# Exploring a minibinder for translation machinery-associated protein 22

The target is translation machinery-associated protein 22 from Magnoliopsida.

Target sequence: MCVVFAGGASASSKTEEVKRLPGGKLKKKDKQEVIIEKIVRNKRKCVTVVKGLDLFGVKLSDASKKLGKKFATGASVVKGPTEKEQIDVQGDISYDVVDFITATWPDVPESAVYFIEDGRKVAAA

Starting binder: SNRMINKIRRVVEMLERLIENVDEEDEIYDLYEDLLDFLEWFLEFLEEEGIEEGIEELLEEKFRIFQRNQRFSEEEYRRMRRILEELMRRA

Backbone model:
Amino acid sequence: MCVVFAGGASASSKTEEVKRLPGGKLKKKDKQEVIIEKIVRNKRKCVTVVKGLDLFGVKLSDASKKLGKKFATGASVVKGPTEKEQIDVQGDISYDVVDFITATWPDVPESAVYFIEDGRKVAAA
Amino acid sequence: SNRMINKIRRVVEMLERLIENVDEEDEIYDLYEDLLDFLEWFLEFLEEEGIEEGIEELLEEKFRIFQRNQRFSEEEYRRMRRILEELMRRA
Repeated sequence: MCVVFAGGASASSKTEEVKRLPGGKLKKKDKQEVIIEKIVRNKRKCVTVVKGLDLFGVKLSDASKKLGKKFATGASVVKGPTEKEQIDVQGDISYDVVDFITATWPDVPESAVYFIEDGRKVAAA
Repeated sequence: SNRMINKIRRVVEMLERLIENVDEEDEIYDLYEDLLDFLEWFLEFLEEEGIEEGIEELLEEKFRIFQRNQRFSEEEYRRMRRILEELMRRA
């Protein structure tokens, strides 16, 4: 006997459903965080990478222009190694970038902002 | 004005040539590249904002912001400033 009659709970009984579609995904939601990482290219040059603003509904092209203007340096939207878009800002702007982000995009709370230090995520606050 | 903007474009070209003729291990190479990066950004900024007047004062203002955010020493800043002034006179 089919132990579970399909009807019973029909259905929708649960959602852990199976349909793990290949791309569908419904990723459950990338966690809404902004991640800031300084990448040192050599002793004199670095890039500050800003990821995750798009998770808060920010247009990255607009954000890169605001960052470049605020910090008087080149800023651009690029695809990172995981193929997700990020903003690369030339120079070291980590000391002021959190305050700038939270003031410019109020939907990004300071508690959602992190740095990467030694490969680890560390709260900015 | 267009005249100052054209001067800055000529300085960019002069910097590109200086960079091609300097050893990458020479410390002045990095100063030339940083100046080039700044001036290319500044020209784009002027164009996007539609700025045609007050360019020299604005250049100085933005260069100080650039110095602070790129963390140049005061000596590096003064040296780059002398290079920029000389190239602007010749442009």

All structures and outcomes here are computed predictions, untested by experiment.

## Trp41→Val, Asn69→Pro

Problem: The binder's Trp41 (helix 2) packs against target Ala72 and Thr73 and hydrogen-bonds to the latter's backbone. Its Asn69 (helix 3) hydrogen-bonds to target Phe71, Asp92 and Tyr95. How do valine and proline fare?

Solution: Predicted affinity falls steeply, and the mutant cannot be placed reliably. Neither new side chain can donate a hydrogen bond, so either replacement could be responsible.

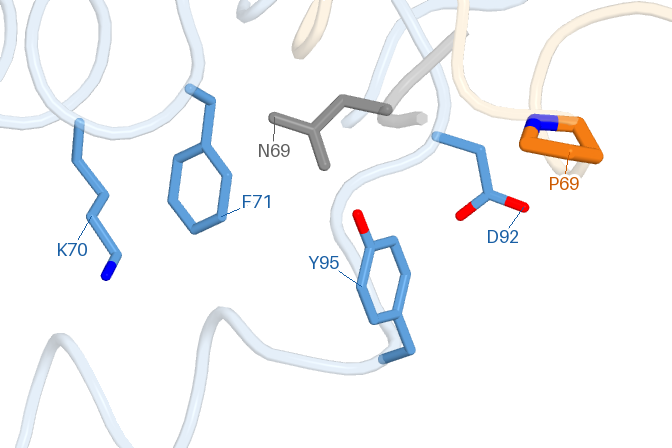
Asn69→Pro overlaid on the earlier pose near target Phe71, Asp92 and Tyr95, with the old side chain gray, the new orange and target residues blue. Dashes in these pictures mark polar contacts in a single prediction; the text counts only contacts that most of the models share.

## Asp30→Gln, Trp41→Leu

Problem: Binder Asp30 (helix 2) rests against target Arg44. What if it loses its charge while Trp41 becomes leucine?

Solution: The mutant ranks far lower, with no dependable pose. Leucine is hydrophobic but lacks tryptophan's broad ring and NH group, which may matter alongside the lost charge.

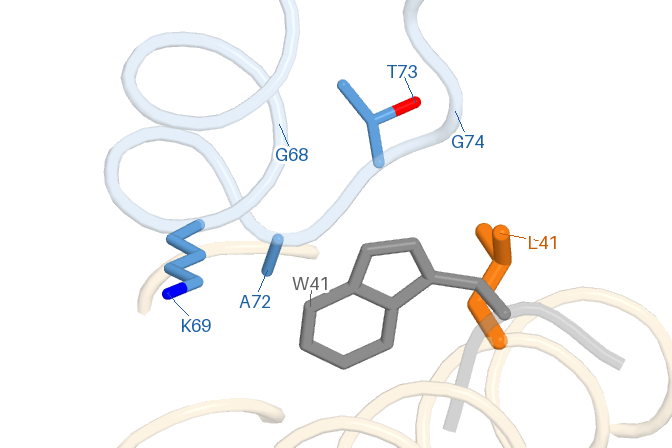
Trp41→Leu near target Ala72 and Thr73.

## Glu49→Arg, Ile65→Asn

Problem: Binder Glu49 (helix 2) forms a salt bridge with target Lys69, and Ile65 (helix 3) packs against target Phe71 and Ala72. What do these replacements do?

Solution: Predicted affinity falls sharply, and docking becomes uncertain. Arginine may repel the lysine, while polar asparagine probably suits the hydrophobic patch poorly.

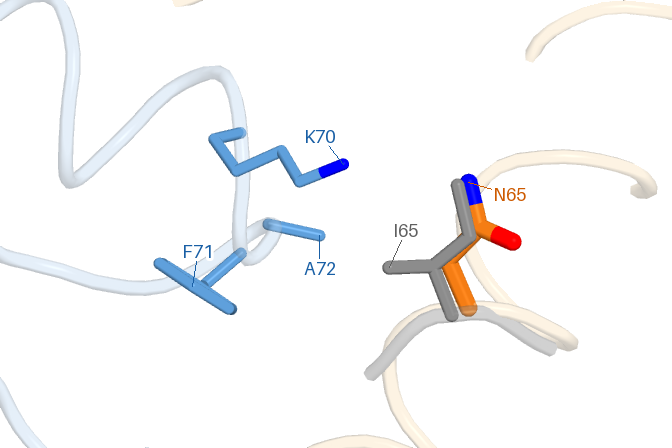
Ile65→Asn overlaid on the earlier pose near target Phe71 and Ala72.

## Trp41→Val, Lys62→Ala, Phe66→Leu

Problem: Binder Lys62 and Phe66 (helix 3) only graze target Ala72, where Trp41 packs. What happens when all three shrink?

Solution: This mutant ranks much lower and finds no convincing pose. Losing tryptophan is the likeliest cause, since the others make so little contact.

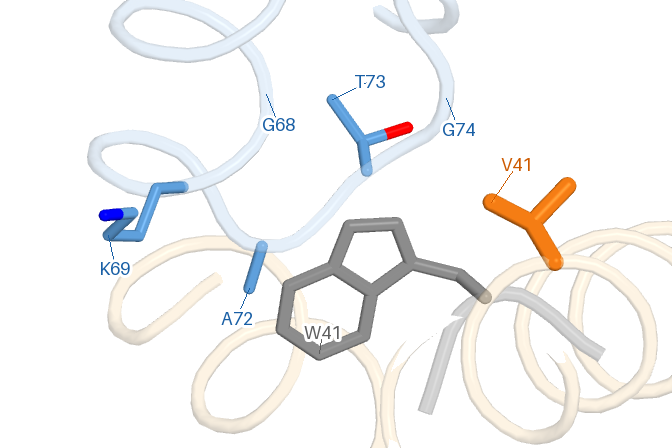
Trp41→Val overlaid on the earlier pose near target Ala72 and Thr73.

## Asp30→Trp, Glu49→Gln, Ile65→Met

Problem: Binder Asp30, Glu49 and Ile65 meet target Arg44, Lys69 and the Phe71–Ala72 patch, respectively. How does this combination compare?

Solution: Predicted affinity falls a long way, leaving the placement unclear. Acids facing a basic surface are gone, and flexible methionine may fit less snugly than isoleucine.

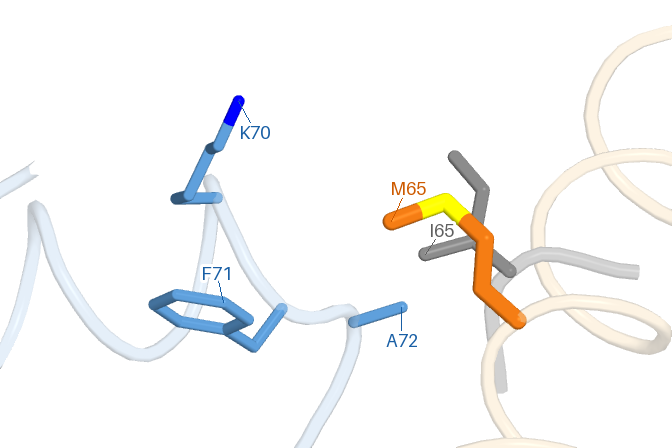
Ile65→Met near target Phe71 and Ala72.

## Phe45→Tyr, Asn69→Gln

Problem: Binder Phe45 (helix 2) leans on target Lys69, while Asn69 bonds to target Phe71, Asp92 and Tyr95. What follows from slightly enlarging each?

Solution: The mutant ranks far lower, without a trustworthy pose. Glutamine's extra carbon could misalign the hydrogen bonds, though tyrosine's effect cannot be separated.

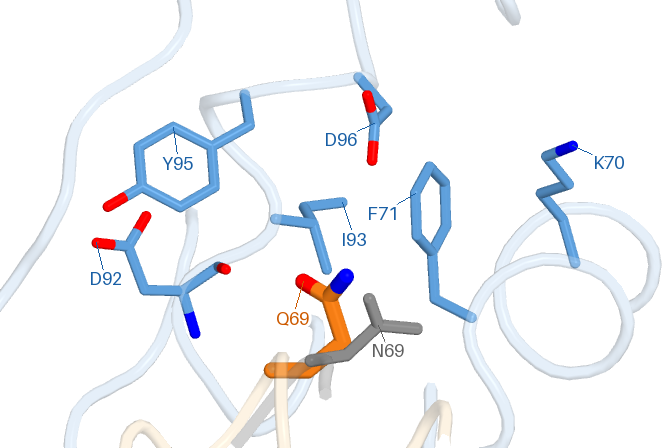
Asn69→Gln near target Phe71, Asp92 and Tyr95.

## Asp34→Asn, Glu49→Ser

Problem: Binder Asp34 (helix 2) and Glu49 form salt bridges with target Lys45 and Lys69, respectively. What if both become neutral?

Solution: Predicted affinity falls. Asn34 only brushes target Lys45 and Ser49 makes no lasting contact, although binder Trp41 gains target Gly68. Losing one or both bridges probably explains the decline.

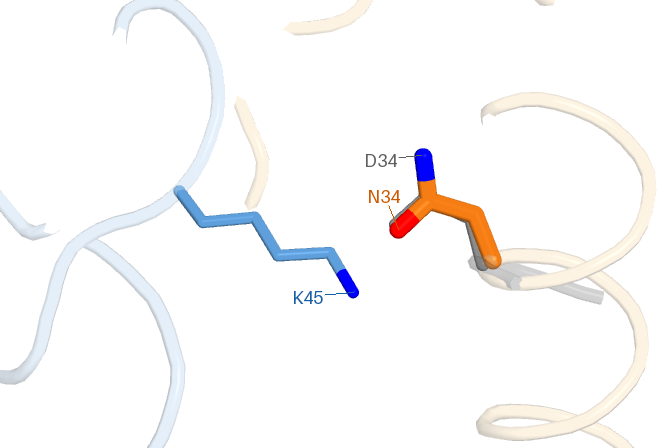
Asp34→Asn beside target Lys45.

## Phe45→Tyr, Phe66→Pro, Asn69→Asp

Problem: Binder Phe45 touches target Lys69, Phe66 grazes target Ala72, and Asn69 bonds around target Asp92. How do these replacements fare together?

Solution: The mutant ranks far lower and its pose shifts. Tyr45 keeps its packing, Pro66 loses contact, and Asp69 gives up asparagine's bonds and approaches target Asp96. Charge repulsion and proline's distortion of helix 3 are both plausible causes.

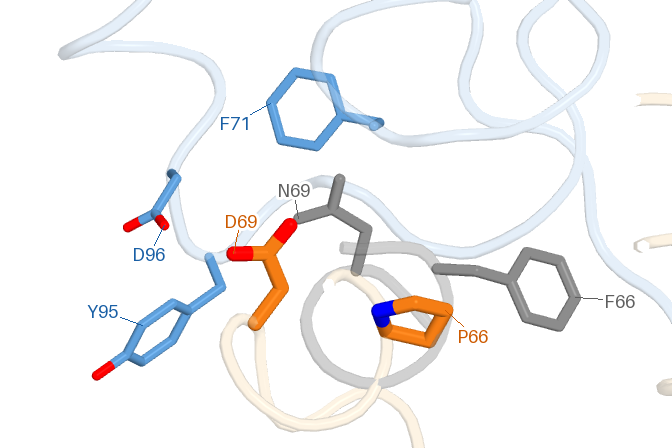
Asn69→Asp and Phe66→Pro near target Phe71, Tyr95 and Asp96, with the old binder overlaid on the new pose.

## Glu49→Ile, Ile65→Phe, Phe66→Met

Problem: Binder Glu49 pairs with target Lys69, while Ile65 and, marginally, Phe66 touch target Ala72. What does this hydrophobic set do?

Solution: Predicted affinity falls heavily, and no reliable pose emerges. Isoleucine cannot form the salt bridge, and phenylalanine may crowd position 65.

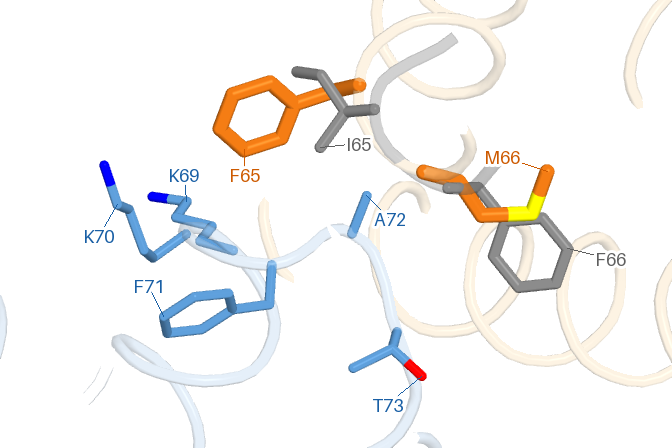
Ile65→Phe and Phe66→Met near target Phe71, Ala72 and Thr73.

## Phe66→Tyr, Arg71→Ile

Problem: Binder Phe66 grazes target Ala72, and Arg71, in the loop after helix 3, lies against target Asp92. What changes with tyrosine and isoleucine?

Solution: Predicted affinity rises, making this the working design. Binder Ile71 and Phe72 now pack against target Arg44, while Tyr66 lightly touches target residues 71–73. Binder Gln70 loses its bond to target Gln90. Hydrophobic packing along arginine's stem may supply the gain, though neither replacement is tested alone.

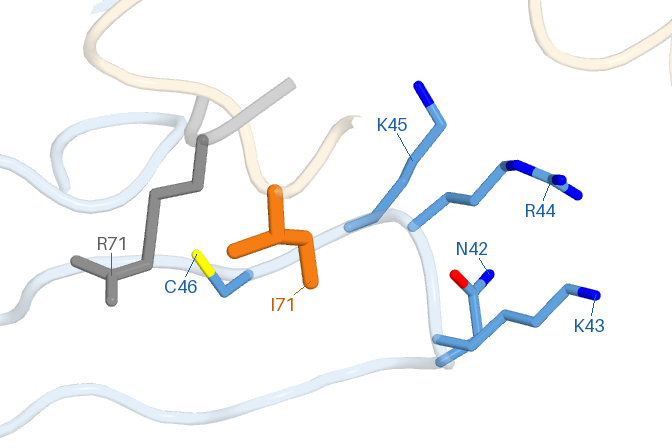
Arg71→Ile near target Arg44, Lys45 and Cys46, with the old binder overlaid on the new pose.

## Glu33→Arg, Phe38→Tyr

Problem: In helix 2, binder Glu33 skims target Lys45 and Phe38 skims target Ala72. What do a charge reversal and an added hydroxyl do?

Solution: Predicted affinity holds about level, so the working design stays. Both contacts remain faint, which may explain the tolerance, although binder Asn69 stops packing against target Phe71.

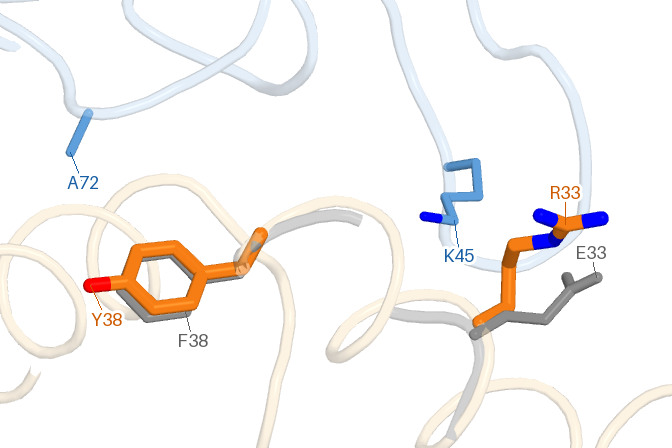
Phe38→Tyr and Glu33→Arg near target Ala72 and Lys45.

## Asn69→Arg, Phe72→His

Problem: Binder Asn69 bonds to target Phe71, Asp92 and Tyr95, and the binder's loop residue Phe72 covers target Arg44. How do arginine and histidine compare?

Solution: The mutant ranks much lower. Arg69 keeps the backbone bond to target Asp92 but turns toward target Ala72 and Thr73, while His72 scarcely reaches target Arg44. The new bonds apparently cannot offset the lost fit.

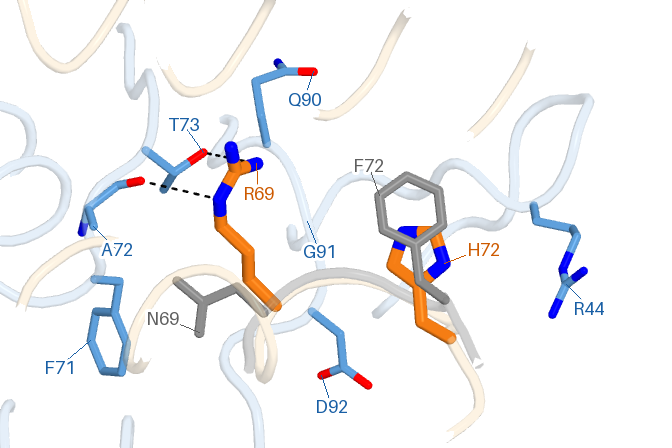
Asn69→Arg and Phe72→His near target Arg44, Ala72, Thr73 and Asp92.

## Glu27→Asp, Trp41→Asn, Ile65→Val

Problem: Binder Glu27 (helix 2) brushes target Arg44, while Trp41 and Ile65 flank target Ala72. What if each gets smaller?

Solution: Predicted affinity falls sharply, with no credible pose. Reduced hydrophobic coverage around target Ala72 is the likely reason.

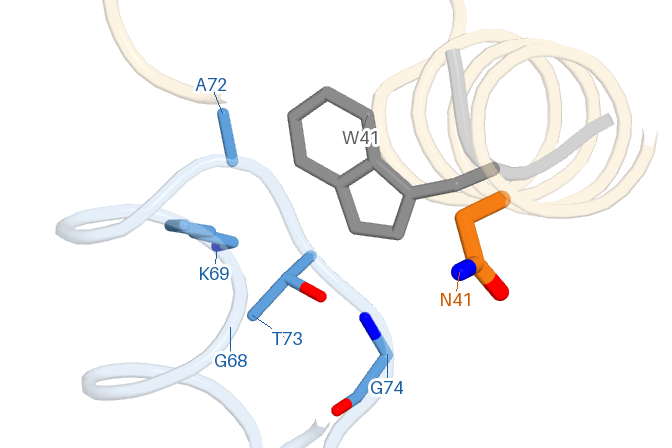
Trp41→Asn near target Ala72 and Thr73.

## Glu33→Ala, Asp34→Ala, Lys62→Met

Problem: Binder Glu33 grazes target Lys45, Asp34 pairs with it, and Lys62 now packs against target Ala72. What comes of removing these charges?

Solution: The mutant ranks far lower and cannot be docked with confidence. Losing both neighboring acids may matter, but so may the methionine.

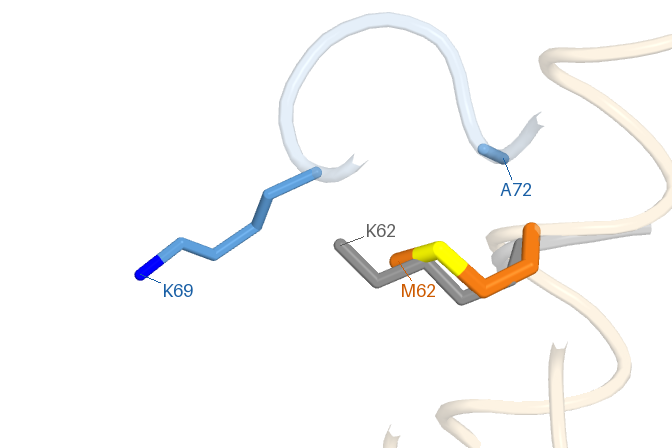
Lys62→Met overlaid on the earlier pose near target Lys69 and Ala72.

## Asp23→Pro, Arg68→Glu

Problem: Binder Asp23 sits in a loop without steady target contact, and Arg68 (helix 3) rests on target Tyr95. How do proline and glutamate fare?

Solution: Predicted affinity rises, and this becomes the working design. Neither new residue holds a contact, so the benefit is probably indirect, perhaps a stiffer loop or better charge complementarity. Binder Glu33 gains a salt bridge with target Lys45, and Tyr66 packs against target Thr73. Binder Asn69 trades its hydrogen bonds to target Phe71 and Tyr95 for packing against target Ile93.

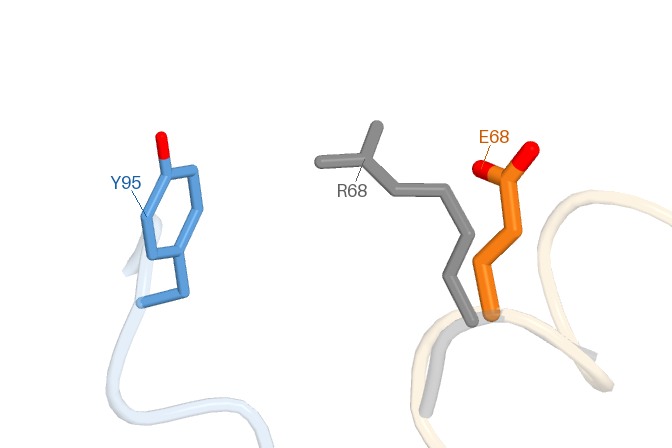
Arg68→Glu beside target Tyr95.

## Asp26→Ser, Asp34→Gly, Gln67→Leu

Problem: Binder Asp34 now forms salt bridges with target Arg44 and Lys45, while Asp26 (loop) and Gln67 (helix 3) have no steady target partner. What do these replacements bring?

Solution: The mutant ranks higher and is carried forward. None of the new residues steadily touches the target, so contacts do not explain the gain. Asp34 appears dispensable here, perhaps because binder Asp30 and Glu33 serve the same basic residues.

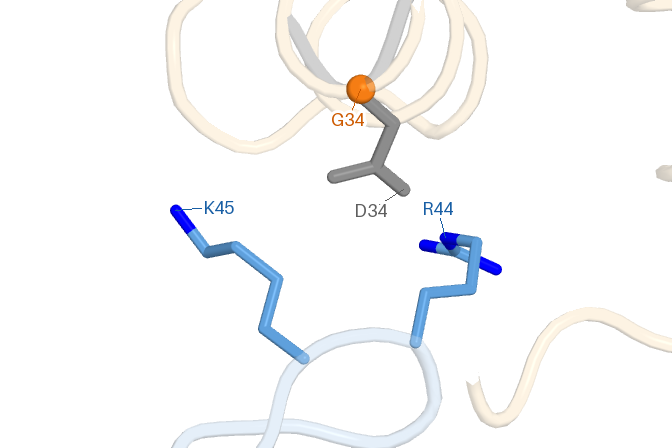
Asp34→Gly near target Arg44 and Lys45.

## What the target wants

This last mutant is the best overall, ranking far above the start with a confidently predicted interface. It carries Asp23→Pro, Asp26→Ser, Asp34→Gly, Phe66→Tyr, Gln67→Leu, Arg68→Glu and Arg71→Ile.

Final binder: SNRMINKIRRVVEMLERLIENVPEESEIYDLYEGLLDFLEWFLEFLEEEGIEEGIEELLEEKFRIYLENQIFSEEEYRRMRRILEELMRRA

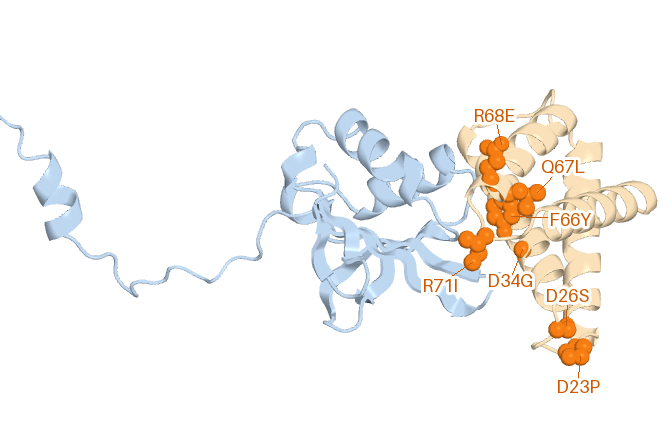
The final complex, with the target pale blue, the binder pale orange and side chains that differ from the start as orange spheres.

Because replacements came in groups, individual preferences are inferences. The predictions favor hydrophobic coverage of target residues 71–73 by the binder's large Trp41, branched Ile65 and aromatic Tyr66, with a compact, neutral Asn69 beside target Asp92 and Ile93.

They also favor meeting the target's basic residues with both acids and nonpolar side chains. Binder Glu49 and Phe45 engage target Lys69, and binder Glu33 pairs with target Lys45. Target Arg44 takes salt bridges from binder Asp30 and Glu76 and packing from binder Ile71 and Phe72.

The changes to avoid are shrinking Trp41, reshaping Ile65 or Asn69, and removing the acid at position 49, since every mutant containing one of them ranks lower.